The target was a phage protein.

Target sequence: MSDKQINYEAIGRCKVLLDKIKVQHLERSKAINELRAVIYSLHQKGNINHVPPEVVVFDTESLTFLVDKIGRTDSDLMRAVSEYNNWCHEAGEKPVKLIEVE

Starting minibinder sequence: SRREELRKNQISLSPEEKIRLLQEVFDASTRIVDRFFDLLEASMRYEVFARLMARMYRTVADILGAVEGLDAWADRADNMAEYFEAEAEYAREN

In silico complex, binder last:
């Protein structure tokens, strides 16, 4: 009798979920860096010259879009990690942990 | 309001002193923001990030609002703080 039964469904699901986790992590990092660039631009305008503050329309819609994207990728990432961890044992894989920073 | 109180007791700075203050404040703010973004990328909760950003911008507004002639910069910092305060409250509720 085989000591191990290969669960191809669990292996396949884990591969898909790991790809999703990687994609979501990259999309989150992109959104964070886009927001960082917007904030740096505002700081650089205040730092560069002695001229009066430029009239820069603070585009709250663009900021809200980036913030919503970060929130969505956080939610999707947490869900993908949870689902991966439900299958990882059957695929012979180690679970993934997310570290919270406070 | 705190901004109204600060406006009543503003100090005068020379044009060169104002430029130096703006440079110092935004240089320091940039380093602080950079650290907040690093923490956010390392999985800090967005609510905590937004509260830290808001607190920093309130401090910037208070510093600049104490100086005659920098009210437009102080107002902009307050607007940034208000934005992140609203984001923190939304994140806390959801």
């Amino acid at each position: 009798m085989s000591d191990k039964q290969i669960n191809y469904e669990a292996i396949g699901r884990c591969k898909v979920l790991l790809d999703k986790i990687k994609v979501q992590h990259l999309e989150r990092s992109k959104a964070i860096n886009e927001l960082r660039a917007v904030i740096y631009s505002l700081h650089q305008k205040g730092n560069i010259n002695h001229v009066p503050p430029e009239v820069v329309v603070f585009d709250t819609e663009s900021l809200t879009f980036l913030v919503d994207k970060i929130g969505r990728t956080d939610s999707d990432l947490m869900r993908a990690v949870s689902e991966y961890n439900n299958w990882c044992h059957e695929a012979g894989e180690k679970p993934v942990k997310l570290i919270e920073v406070e | 309001s705190r901004r109204e109180e600060l406006r009543k007791n503003q100090i005068s700075l020379s044009p060169e002193e104002k430029i130096r203050l703006l440079q110092e404040v935004f240089d320091a703010s940039t380093r602080i923001v950079d650290r907040f973004f690093d923490l956010l990328e390392a999985s800090m909760r967005y609510e905590v990030f937004a509260r830290l950003m808001a607190r920093m911008y309130r401090t910037v507004a208070d510093i600049l609002g104490a100086v005659e002639g920098l009210d437009a910069w102080a107002d902009r910092a307050d607007n940034m703080a208000e934005y992140f305060e609203a984001e923190a409250e939304y994140a806390r509720e959801n």

All structures and binding effects described here are computed estimates, which only experiments could confirm.

## Variant 1: F37E and M53L

Binder F37, on helix 2, lay against target I32, L35, R36 and I39, and binder M53 also touched I39. When F37E and M53L were applied, predicted binding went down sharply. No reliable pose emerged, possibly because a charge had entered a largely nonpolar patch. The starting design remained the baseline.

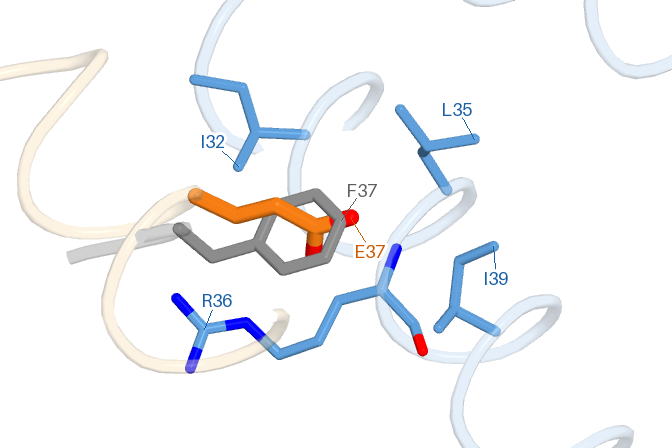
F37E laid onto the baseline pose, with the old side chain gray, the new one orange, and target I32, L35, R36 and I39 blue. Each close-up shows one of several predicted models, with close polar atoms joined by dashes; the description keeps to bonds found in a majority of the models.

## Variant 2: S29Y, T30Y and W73Y

Binder S29 grazed target H43, T30 hydrogen-bonded to H43 and touched Y40, and W73 rested on target G46 and P53. Predicted binding after S29Y, T30Y and W73Y was far weaker, and the baseline stood. The binder could not be placed with confidence. Two added rings may have crowded H43, though the lost tryptophan could also have mattered.

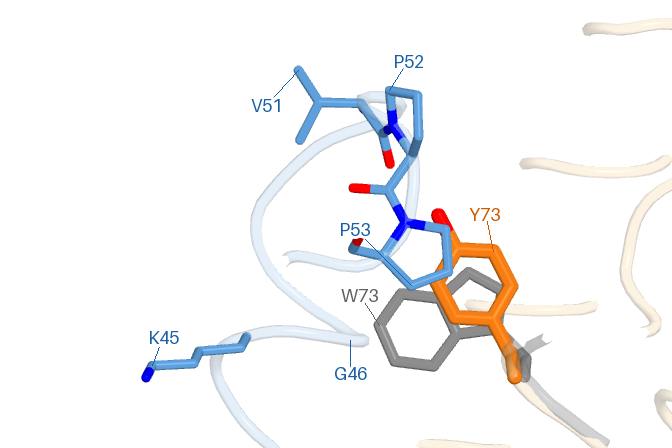
W73Y laid onto the baseline pose, near target K45, G46, V51, P52 and P53.

## Variant 3: F37W and A72M

F37W enlarged the ring facing target I32, L35, R36 and I39, while A72M lengthened a side chain touching target P53. With both introduced, binding was predicted to weaken greatly, and neither was kept. There was no dependable pose to inspect, but either residue may have been too bulky.

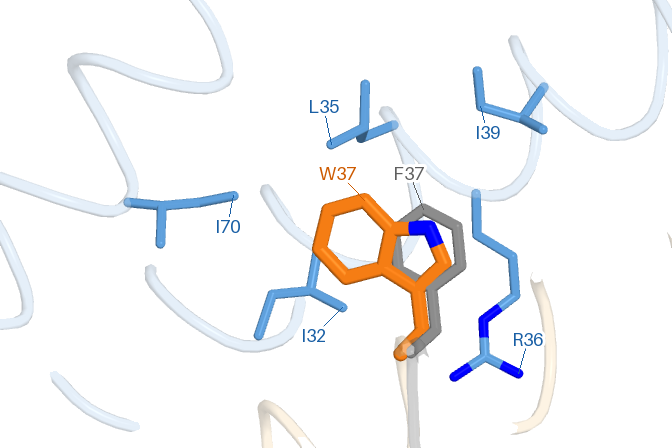
F37W laid onto the baseline pose, among target I32, L35, R36, I39 and I70.

## Variant 4: F37S and F49N

F37S removed the ring from the same patch, and F49N replaced a helix 3 residue that brushed target L35. Computed affinity decreased steeply relative to the baseline, which was retained. Again no bound arrangement was trustworthy. Small polar side chains probably could not replace the nonpolar surface of two phenylalanines.

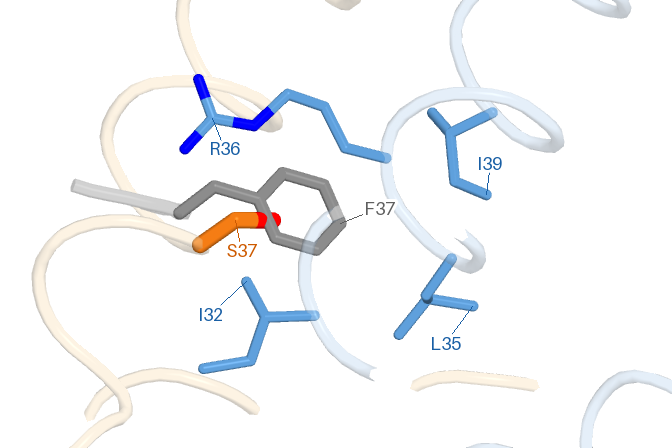
F37S laid onto the baseline pose, facing target I32, L35, R36 and I39.

## Variant 5: S43G and Y83L

Binder loop residue S43 hydrogen-bonded to the backbone of target I99. On helix 4, Y83 touched target F58, T60 and L63 and made hydrogen bonds to L63 and T64. Engineered into the baseline, S43G and Y83L greatly tightened predicted binding, and this variant became the baseline.

G43 only skimmed the target, while L83 settled against target L63 and V67. Binder F84 gained target L35, and binder Y46 now bonded to the backbone of V67. Leucine may have suited the aliphatic surface, or glycine may have relaxed the loop, but their effects were not separated.

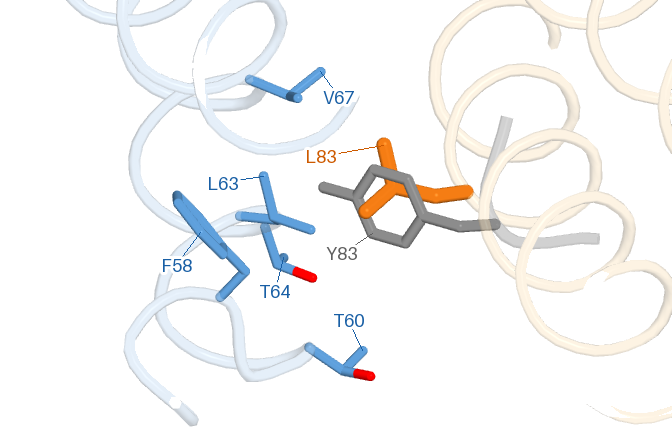
Y83L beside target F58, T60, L63, T64 and V67.

## Variant 6: T30N and F37W

Binder T30 touched target Y40 and hydrogen-bonded to H43, while F37 occupied its patch around target L35 and I39. Following T30N and F37W, modelled binding was greatly reduced, and both edits were dropped.

The new residues kept the same partners, but the backbone hydrogen bond from position 30 to H43 disappeared, and binder V33 lost target I39. The larger side chains may have disturbed the seating of helix 2.

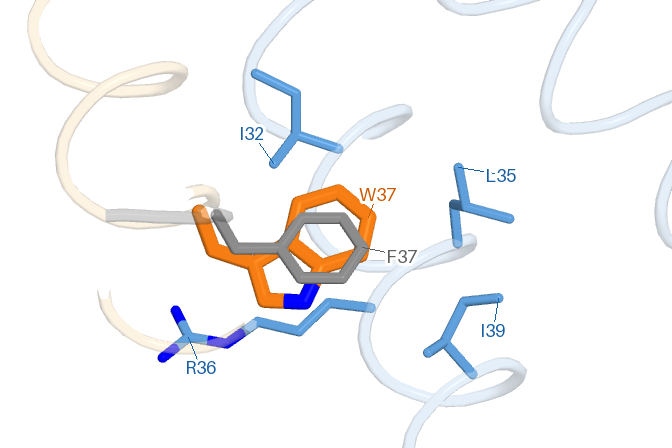
F37W against target I32, L35, R36 and I39.

## Variant 7: Q23M and S29T

Binder Q23 rested on target N47, and S29 lay just within reach of target H43. When Q23M and S29T were applied, predicted binding went down, leaving the baseline in place.

M23 kept N47 and T29 pressed closer to H43, but binder Y57 no longer leaned on that histidine, and binder V33 lost target I39. The added methyl group may have displaced a more useful contact.

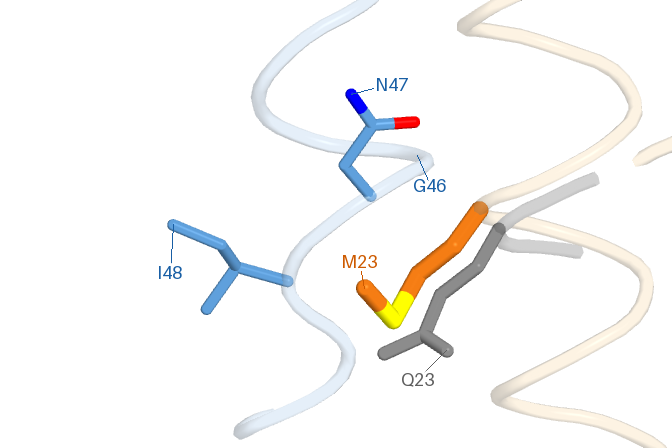
Q23M near target G46, N47 and I48.

## Variant 8: E41L and R76F

Binder E41 touched and hydrogen-bonded to target S29, and R76 lay against target P53. Predicted binding after E41L and R76F was stronger, and both were carried into the new baseline.

L41 exchanged the hydrogen bond for contact with target I32 while still touching S29, and F76 reached target L42 and F58. The backbone of binder M44 also gained a bond to target R28. Burial of more nonpolar surface was a plausible cause, though neither edit could be credited alone.

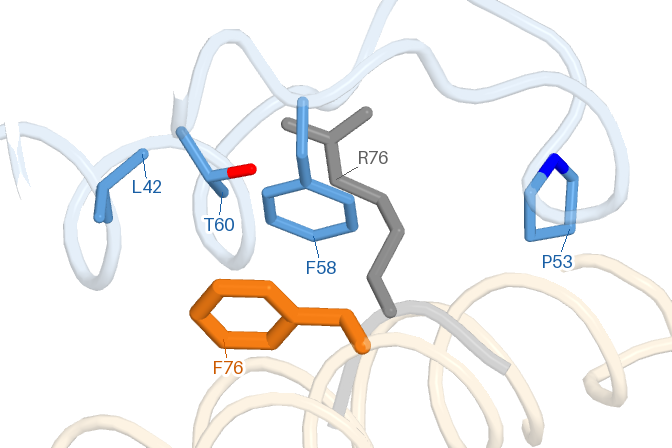
R76F among target L42, P53, F58 and T60.

## Variant 9: F37W and L41F

Binder F37 covered target I32, L35, R36 and I39, and one turn along, L41 met target S29 and I32. With F37W and L41F introduced, binding was predicted to weaken severely, so the baseline stayed.

W37 additionally reached target Y40, and F41 reached target N33. However, target R36 lost its salt bridge with binder D38 and its bond to the backbone of binder D34. The wider contact apparently came at the expense of the polar network holding this arginine.

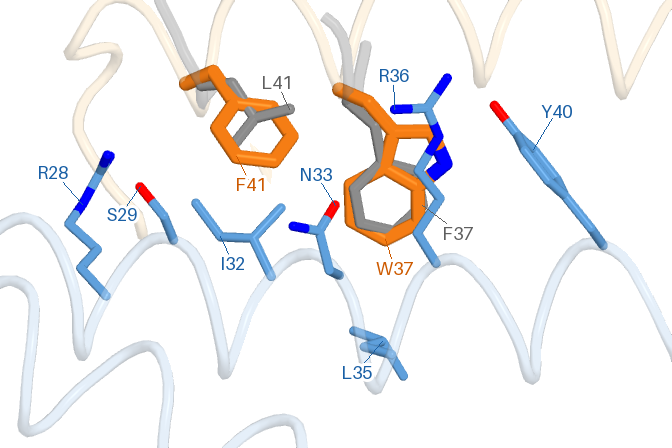
F37W and L41F along target R28, S29, I32, N33, L35, R36 and Y40.

## Variant 10: Q23E and F84W

Binder Q23 touched target N47, and F84 sat against target L35, I39 and V67. Following Q23E and F84W, computed affinity decreased relative to the baseline, and the pair was set aside.

E23 still touched N47, while W84 kept L35 and V67 but lost I39. The indole may have fitted this surface less closely, although a cost from the new charge could not be excluded.

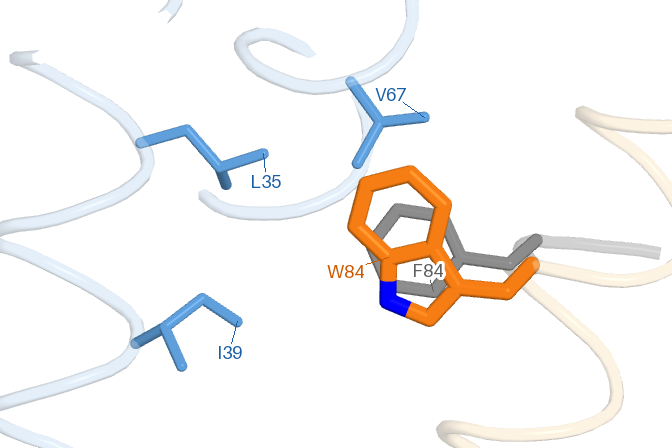
F84W beside target L35, I39 and V67.

## Variant 11: F37W and Y57H

Binder F37 held its usual patch, and Y57, on helix 3, both leaned on and hydrogen-bonded to target H43. Engineered into the baseline, F37W and Y57H greatly loosened predicted binding and were not retained.

W37 kept the same neighbours and H57 kept only the hydrogen bond. The pose shifted, so that binder F26 and T30 lost interactions with H43, and T30 also left target Y40. Extra bulk at one site and a shorter ring at the other may have unseated helix 2.

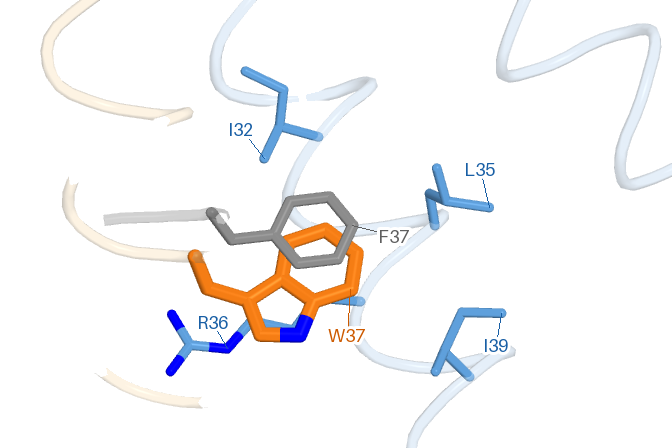
F37W facing target I32, L35, R36 and I39.

## Variant 12: I19V and V33E

Binder I19 made glancing contact with target N49, and V33 rested on target H43. Following I19V and V33E, modelled binding was much reduced, and the baseline was unchanged.

V19 brushed target I48, E33 only skimmed target I39 and H43, and binder Y57 lost its close fit against H43. Since position 19 was marginal both before and after, the cost of partly burying a carboxylate at 33 seemed the likelier cause.

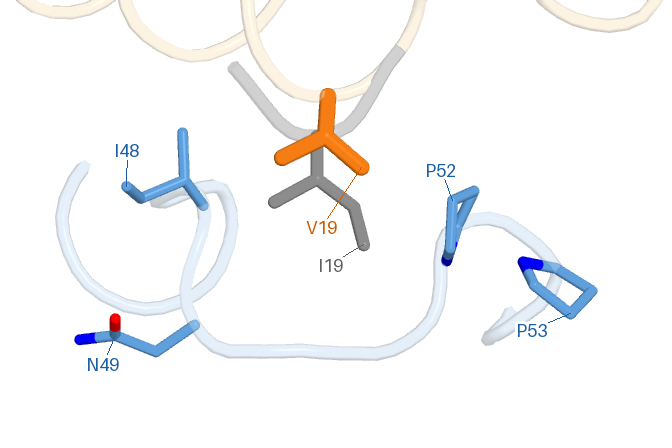
I19V near target I48, N49, P52 and P53.

## Variant 13: Y46F, F76R and E87L

Binder Y46 bonded to the backbone of target V67 and touched I70, G71 and D74. F76 lay on target L42 and F58, and E87 touched target V67 close to the like charge of D68. When Y46F, F76R and E87L were applied, predicted binding went up, and this variant became the baseline.

In a shifted pose, F46 met target L35, V67 and I70. The restored R76 hydrogen-bonded to the backbones of target L42 and E54 and lay along K45, G46, P53 and V56. L87 made little contact. Relief of charge repulsion, nonpolar contact at 46 and the new hydrogen bonds could each have contributed.

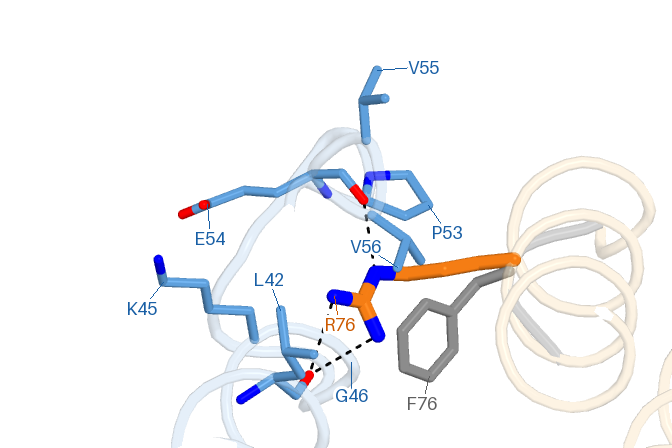
F76R, with the old binder laid onto the new pose, among target L42, K45, G46, P53, E54, V55 and V56.

## Variant 14: F37E and A72Y

Binder F37 now touched target L35, R36 and I39, and A72 touched target P53. Predicted binding after F37E and A72Y was weaker, and neither edit was kept.

E37 formed a salt bridge with R36 but left L35 and I39, while binder D34 lost its own bridge to that arginine. Y72 found no stable partner. The new ion pair probably just replaced an existing one while giving up nonpolar contact.

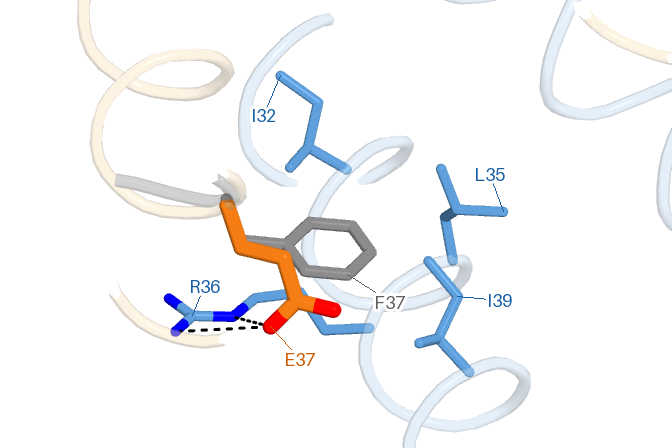
F37E beside target I32, L35, R36 and I39.

## Variant 15: L22W, F46W and F84Y

Binder L22 touched target I48, F46 sat against target L35, V67 and I70, and F84 met target I39. With L22W, F46W and F84Y introduced, binding was predicted to weaken, and the baseline held.

W22 added target G46 and N47, and the other two residues kept their partners. The contacts did not explain the decline.

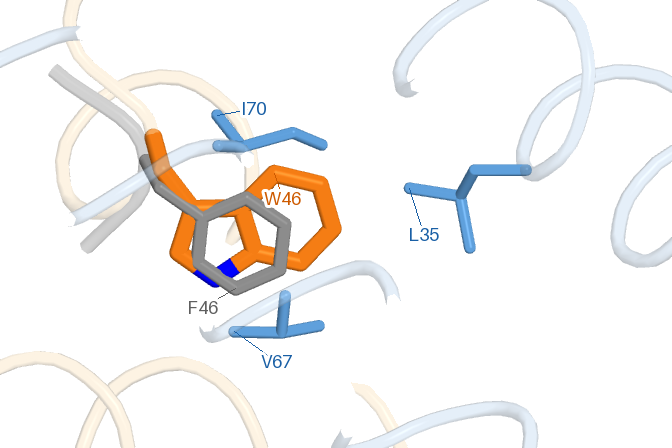
F46W against target L35, V67 and I70.

## Variant 16: R45S and N94Q

Two binder loop residues lay at the fringe of the interface, R45 near target V101 and E102, and N94 near target D68. Following R45S and N94Q, computed affinity was roughly maintained, and the baseline was not replaced.

S45 still brushed V101, and Q94 brushed D68. Such light contacts probably contributed little in either form.

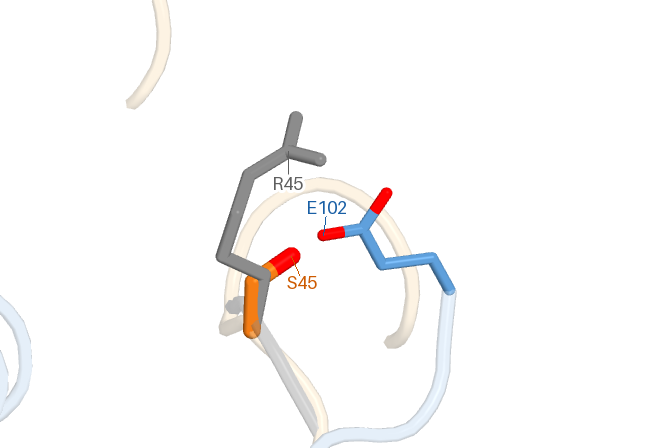
R45S near target E102.

## Variant 17: F37Y and Y90K

Binder F37 lay on target L35, R36 and I39, while Y90 touched target T64, V67 and D68 and hydrogen-bonded to D68. Engineered into the baseline, F37Y and Y90K loosened predicted binding and were not adopted.

Y37 touched target I32 and R36 but lost L35 and I39, and binder D38 lost its bridge to R36. K90 kept T64 and V67 and formed a salt bridge with D68. The hydroxyl may have drawn the ring at 37 off its nonpolar seat, though losing the ring at 90 could also have been costly.

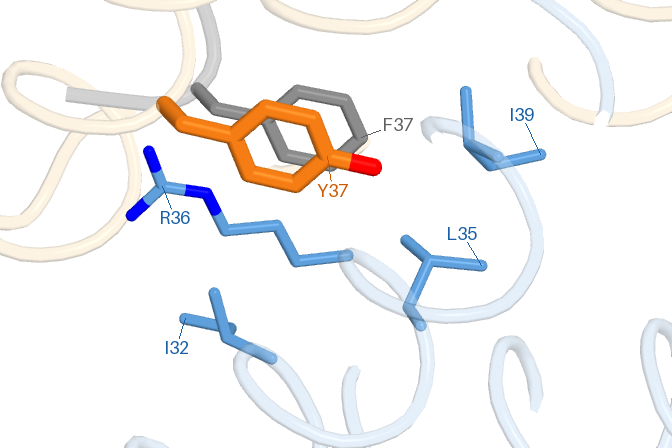
F37Y among target I32, L35, R36 and I39.

## What the predictions favored

The best design was variant 13, which carried E41L, S43G, Y46F, Y83L and E87L and was predicted to bind far more strongly than the start.

Its sequence: SRREELRKNQISLSPEEKIRLLQEVFDASTRIVDRFFDLLLAGMRFEVFARLMARMYRTVADILGAVEGLDAWADRADNMAELFEALAEYAREN

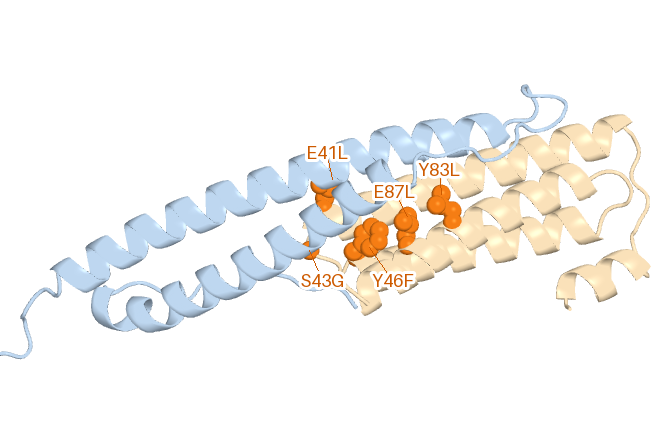
The final complex, with the target pale blue, the binder pale orange and the side chains that differ from the start as orange spheres.

On binder helix 2, the predictions favored phenylalanine at 37, against target L35, R36 and I39. Every variant with glutamate, serine, tyrosine or tryptophan there fared worse, although each also carried another edit. Nearby, binder D34 and D38 paired with target R36, and binder F26, T30, V33 and Y57 surrounded target H43, with the threonine and tyrosine supplying hydrogen bonds.

Elsewhere, the preferred designs met nonpolar target surfaces with moderately sized hydrophobic residues: leucine at binder positions 41 and 83, and phenylalanine at 46 and 84. The best design also had glycine at 43, W73 across the target stretch from G46 to P53, and Y90 bonded to target D68. Position 76 had no clear preference, since phenylalanine and arginine each appeared in an improved variant.

The predictions argued against larger rings at binder positions 37, 46 and 84, against acidic residues at 33 and 37 or at 87 beside target D68, and against disturbing the contacts around target R36 and H43. Because the edits came in groups, these preferences remained inferences, but they pointed toward a close fit and intact polar networks over added bulk.